# Design review: a minibinder against a GFA family protein

The starting design was a helical minibinder of 93 residues with no confidently predicted pose on its target, a GFA family protein from Sphingomonadaceae.

Target: MGDVIRGGCRCNQLRYESTGAPILSAICHCHGCQRRTGNATGVMFLPAGETRITGDFGSYLDPETTTPIRMLFCTHCGSSVAASAGSYPDVRIVLAASLDDPARFAPRFHMWVSAKAPWVGIDDDLPQFDGHPDWEALGGPPDLGRVSPPSA

Starting design: GSALLKKFKYDGTKDAFLVEKGLMLADELEKHGQKFAAKEIVRVMKNLSSDDDKETLKRKLKNALYVYNFMALMSPGGMSLEEMYALVDEVFD

Folding the sequences together gives this model.
Amino acid sequence: MGDVIRGGCRCNQLRYESTGAPILSAICHCHGCQRRTGNATGVMFLPAGETRITGDFGSYLDPETTTPIRMLFCTHCGSSVAASAGSYPDVRIVLAASLDDPARFAPRFHMWVSAKAPWVGIDDDLPQFDGHPDWEALGGPPDLGRVSPPSA
Amino acid sequence: GSALLKKFKYDGTKDAFLVEKGLMLADELEKHGQKFAAKEIVRVMKNLSSDDDKETLKRKLKNALYVYNFMALMSPGGMSLEEMYALVDEVFD
């Protein structure tokens, strides 16, 4: 699949496109994701070096995640569409709800289901984790490929 | 020490000092509420090569923690990657 992944905000002024294949896709139910986006959040992890963002955006650095997450939002319409994580500079996160084609989002699992909102149902057969995912249950870690190794 | 090796079912084919240090790391991670990271450390220790020295093992452990922290990056609380790396260094001196 060499197709370009595209998405953007509600007013279409903040856009992204990526030529890279998704590294990982998942649905996070934690309270932080609920507060940041208004609901359980589909997240797609893309190679940062193959992902371009255009348009005017603001950012919010969330200090309460395990590694600080910088949310990117459109300054015209307020939509959050993407994020970056300081410890993982080679990764770009896009929010599944901002994809032009929702069918491009193929999540592998749900995480933080222990914090799931009572009005949200899960109807798929995907693995569910109360907190962080268990690699053993998922058949091993994702191929991080050319994501930078840990700094010594 | 020896209790950790017994629980691990150490077979004597690997450097006992390195195995014990890795299991101490896993135990410390569990004390900080990091049970999945601890499981990943145990997995690395089970696949330890008889040729691995301390520096090679530390790199393997840090890489495993790097992958684990990736899965956790959107979530609240816990240990940062930097804190986990510091713990590896502290345990192995």

All structures and outcomes here came from computation, and no affinity was measured. Each mutant was built on and compared with the reference, the best design up to that point.

## Helices 3 to 5 and the loop after helix 4

The first mutant, E40D/L81Y, altered helices 3 and 5, where the old residues had no reliable contacts to describe. Predicted outcome: a gain of affinity, making this the reference. The binder now took a defined pose, with Y81 against target S87, Y88 and P150, and D40 grazing target W135. A tyrosine ring plausibly suited that proline and aromatic surface, but neither change was tested alone.

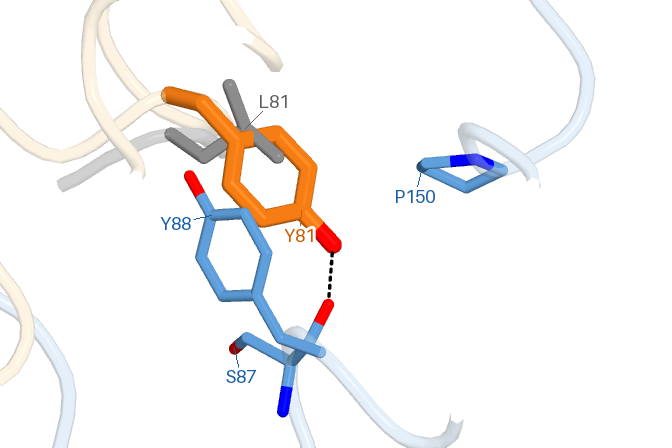
L81Y beside target S87, Y88 and P150, with the old side chain gray, the new one orange and target residues blue. Dashes in these pictures mark polar contacts in a single prediction; only those that persist from model to model count as bonds in the text.

L73Q replaced a loop leucine that lay against target F45, Y88 and I93. The prediction was a far worse binder. No convincing pose remained, probably because a polar amide was a poor substitute for leucine among these largely nonpolar side chains.

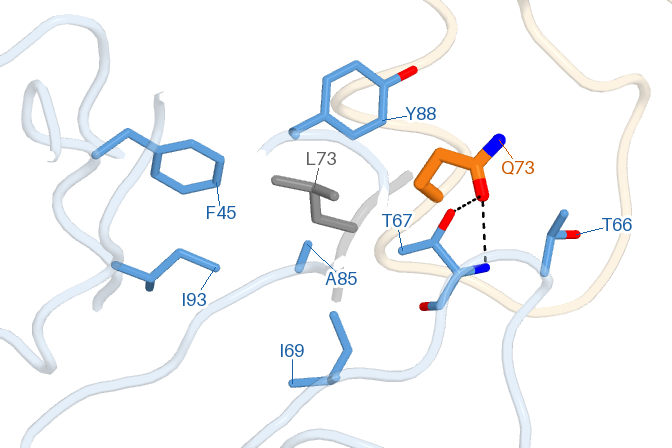
L73Q with target F45, I69, Y88 and I93.

Y68W/F70L/Y81G altered three aromatic residues. Y68 had touched target H132 and hydrogen-bonded to it through its backbone. F70 had contacted target L24, F45, Y88, V91 and L144, and Y81 had covered target S87, Y88 and P150. Binding was predicted to worsen. The pose became uncertain, and although removing the rings at 70 and 81 may have cost packing, no single change could be blamed.

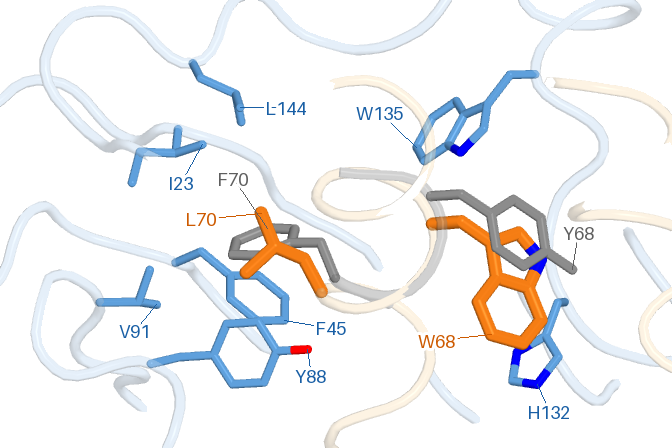
F70L and Y68W with target F45, Y88, V91, H132 and L144.

R43Y/F70L paired the same replacement of F70 with a change to R43, which had rested on target P141 from helix 3. Predicted outcome: essentially no change in affinity, so the reference stayed. Y43 spread across target W135, E136, G140 and P141. L70 kept target F45, Y88 and V91 but lost L24, L144 and the backbone hydrogen bond to Y88. A gain at one site may have offset a loss at the other.

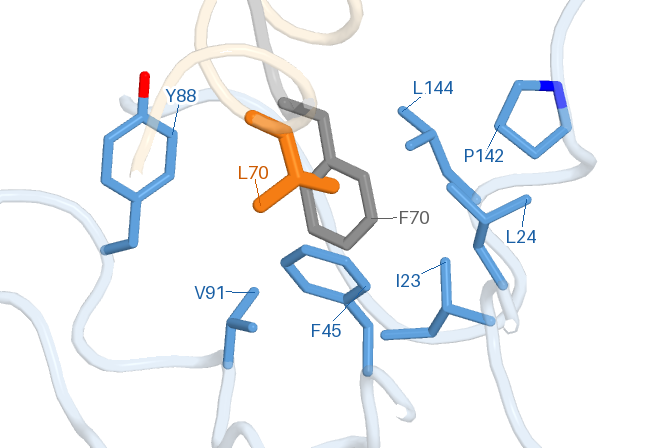
F70L with target L24, F45, Y88, V91 and L144.

## The outer contacts

Y85K replaced a helix 5 tyrosine that only brushed target P150 and S151. The model gave a worse binder. It had no dependable pose, which such light contacts did not readily explain. The tyrosine may have supported the binder's own fold.

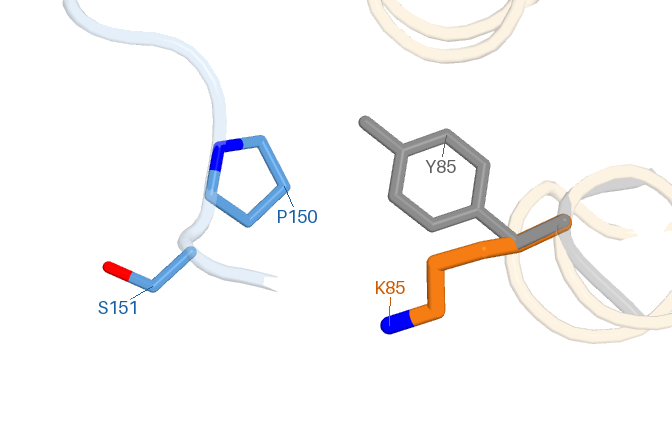
Y85K near target P150 and S151.

K39M removed a helix 3 lysine that formed salt bridges with target D134 and E136. Modelled binding weakened. The mutant could not be placed with confidence, consistent with a neutral methionine being unable to pair with those acidic residues.

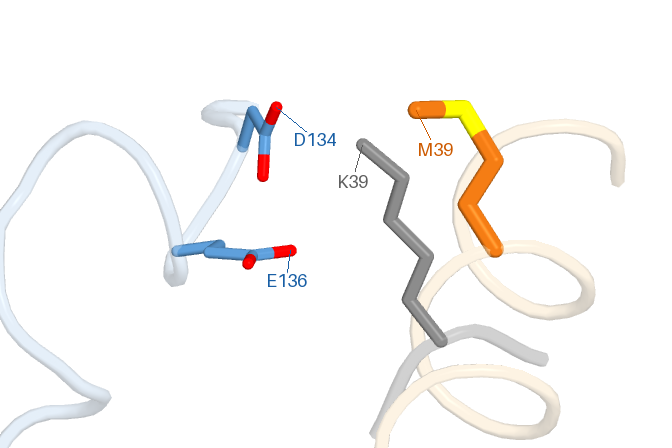
K39M with target D134 and E136.

R59E reversed a charge on helix 4, at a residue with no persistent target contact. Predicted outcome: about the same affinity, and the change was not kept. E59 found no steady partner either, which probably explained the tolerance.

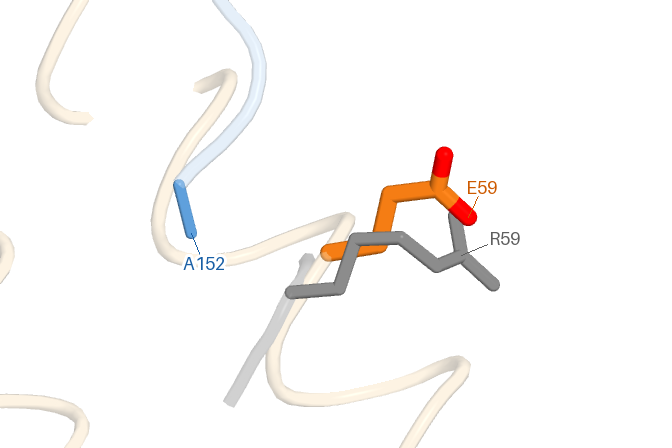
R59E with target A152.

## The face toward target H132 and W135

Y68L/L73Q replaced the tyrosine on target H132 and the leucine on target F45, Y88 and I93. The result was a worse binder by prediction. Its pose was unresolved. L73Q had been enough to cause that alone, so little could be learned about Y68L.

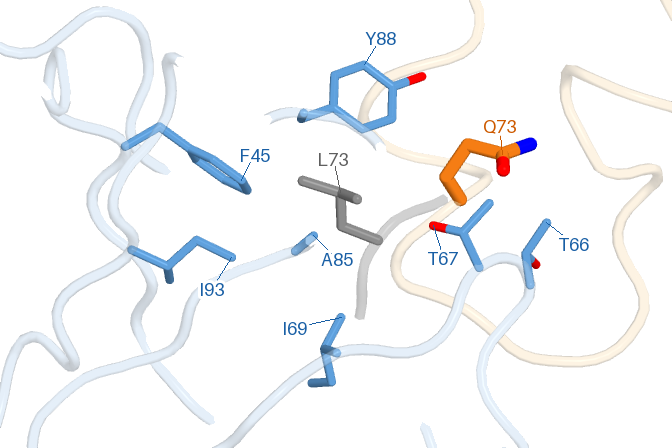
L73Q laid onto the reference pose, with target F45, I69, Y88 and I93.

R43Y was next tried alone, replacing the arginine on target P141. Binding was predicted to improve, and this mutant became the reference. Y43 lay against target W135, E136 and G140, while binder F36 shifted from target D134 to G131 and H132. Binder K39 lost its salt bridge to target E136. The broad ring probably fitted this surface better than arginine had. The result also implied that F70L had cancelled the benefit in the earlier double mutant.

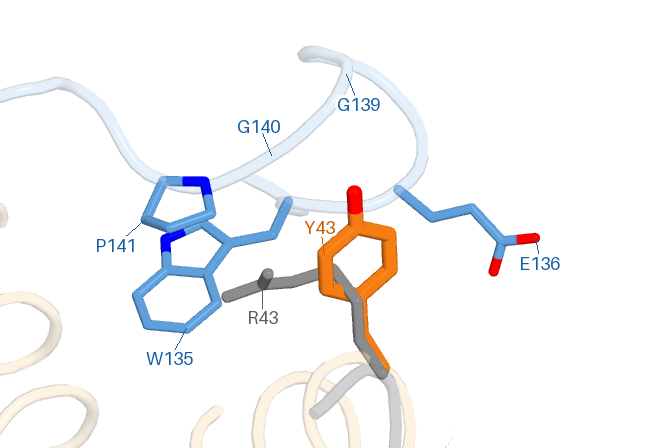
R43Y, with the old binder laid onto the new pose, beside target W135, E136, G140 and P141.

F36Y/N69H/S75Q altered three separate sites. F36 had contacted target G131 and H132, N69 had just reached target Y88, and S75 had touched target W112. Predicted outcome: a gain of affinity, and all three changes were carried forward. Y36 added target W112 to its contacts. H69 met target T66 and Y88, hydrogen-bonding to the latter. Q75 lay against target C30 and W112, and its backbone hydrogen-bonded to target T66. Binder D40 also gained a hydrogen bond to the target W135 side chain in place of one to its backbone. Larger residues with polar groups may have filled out the rim, though their individual contributions were not separated.

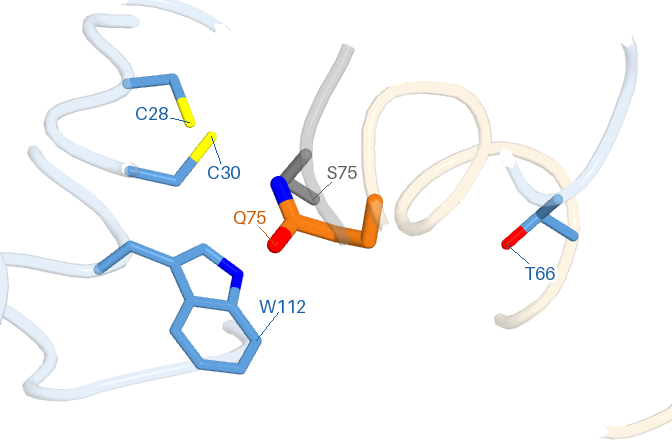
S75Q with target C28, C30, T66 and W112.

## The nonpolar center

F70H replaced the phenylalanine that contacted target F45, Y88, V91, L144 and V147. The prediction was a much worse binder. H70 kept most of those neighbors but lost target V147 and the backbone hydrogen bond to Y88, and binder Y66 lost its hydrogen bond to the target V147 backbone. Burying a polar imidazole was probably costly. Together with F70L, this suggested that the site needed both the size and the nonpolar character of phenylalanine.

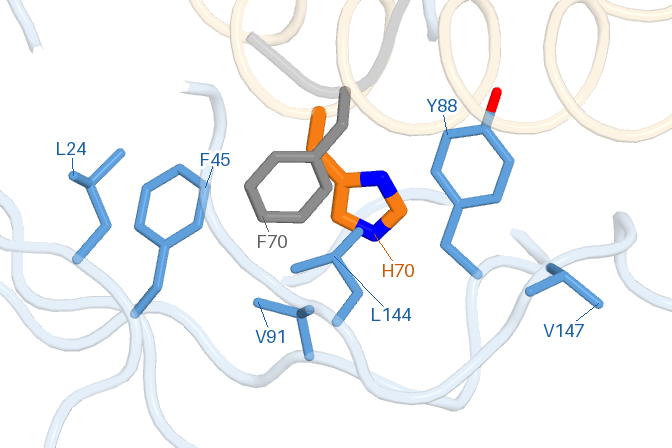
F70H with target F45, Y88, V91, L144 and V147.

M71Y altered the next helix 4 residue, a methionine nestled among target L24, F109, M111, H132 and W135. Computed binding worsened sharply. No reliable pose survived. The pocket likely accommodated a flexible, unbranched chain but had no room for a rigid ring and its hydroxyl.

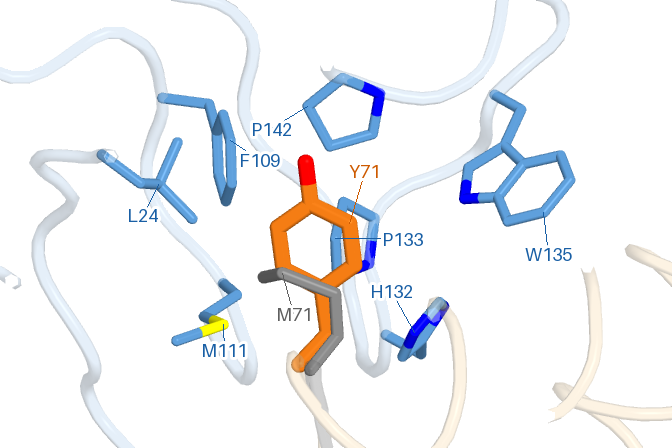
M71Y with target L24, F109, M111, H132 and W135.

L73T returned to the loop leucine, which in this reference touched target F45, I69, A85 and Y88. Predicted outcome: a large loss of affinity. T73 contacted target T67, I69 and Y88 but no longer reached F45 or A85. With both glutamine and the shorter threonine faring badly, the site appeared to require a nonpolar side chain of leucine's reach.

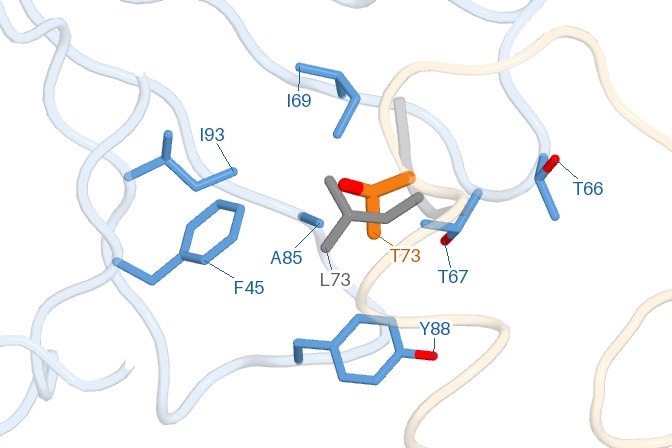
L73T with target F45, T67, I69, A85 and Y88.

## The rim around target T66

G78V replaced a loop glycine that had no lasting target contact. The model gave a better binder, which became the reference. The V78 backbone hydrogen-bonded to target T66, while binder A72 lost its own bond to that residue. Binder L73 gained packing and a backbone hydrogen bond with target T67. Because the valine side chain showed no packing on the target, the benefit may have come from restricting the loop to a favorable shape.

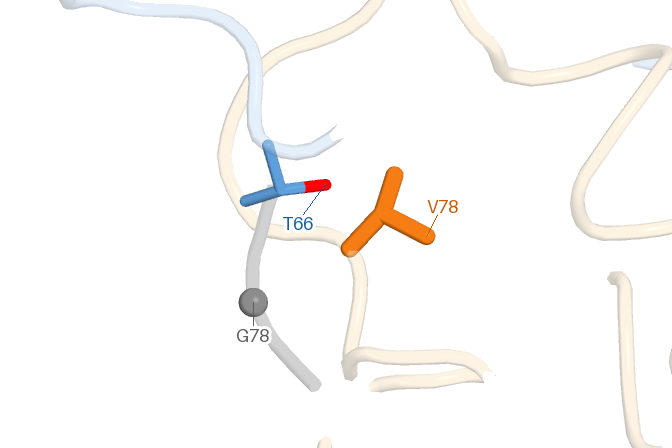
G78V with target T66.

H69R/Q75T/E82L altered the histidine hydrogen-bonded to target Y88, the glutamine on target C30 and W112, and a helix 5 glutamate that skimmed target S151 and A152. Binding was predicted to deteriorate greatly. The mutant had no trustworthy pose. Disturbing the fit at 69 or 75 was a plausible cause, but an effect of E82L could not be excluded.

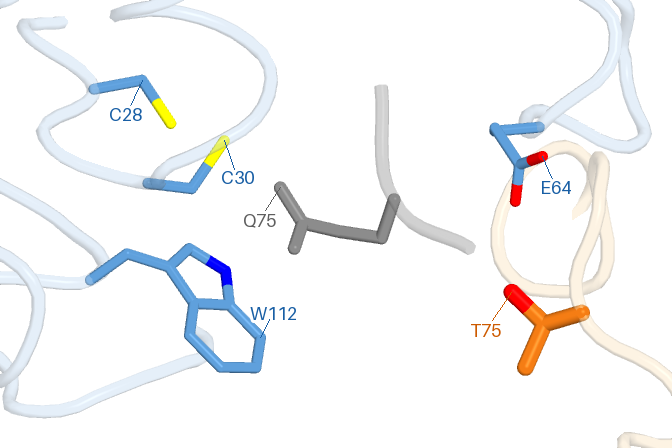
Q75T laid onto the reference pose, with target C28, C30, E64 and W112.

## The complex and what the target favors

The best design overall was the G78V mutant, carrying F36Y/E40D/R43Y/N69H/S75Q/G78V/L81Y. It was predicted to bind far better than the start, with a confidently modelled interface.

Final design: GSALLKKFKYDGTKDAFLVEKGLMLADELEKHGQKYAAKDIVYVMKNLSSDDDKETLKRKLKNALYVYHFMALMQPGVMSYEEMYALVDEVFD

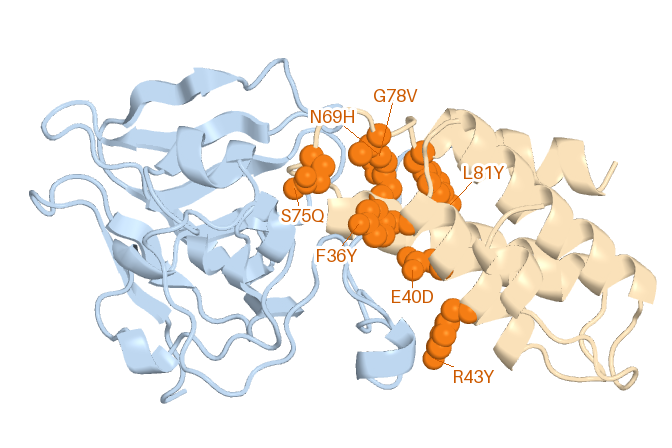
The final complex, with the target pale blue, the binder pale orange and side chains that differ from the start as orange spheres.

The predictions favored a nonpolar center on helix 4 and the following loop: phenylalanine at binder position 70 against target F45, Y88, V91 and L144, flexible methionine at 71 by target F109, M111 and W135, and leucine at 73 against target F45 and I69. Binder Y66, V67 and M74 extended this surface but were never varied.

Around that center, the predictions favored tyrosine at 43 over target W135 and valine over glycine at 78. Keeping K39, near target D134 and E136, and Y85 was also preferred. Binder Y36, D40, H69, Q75 and Y81 made useful-looking rim contacts, but were supported only in combinations. Position 59 tolerated a charge reversal.

The changes to avoid, by these predictions, were smaller or polar side chains at 70 and 73, a bulky ring at 71, and loss of the positive charge at 39.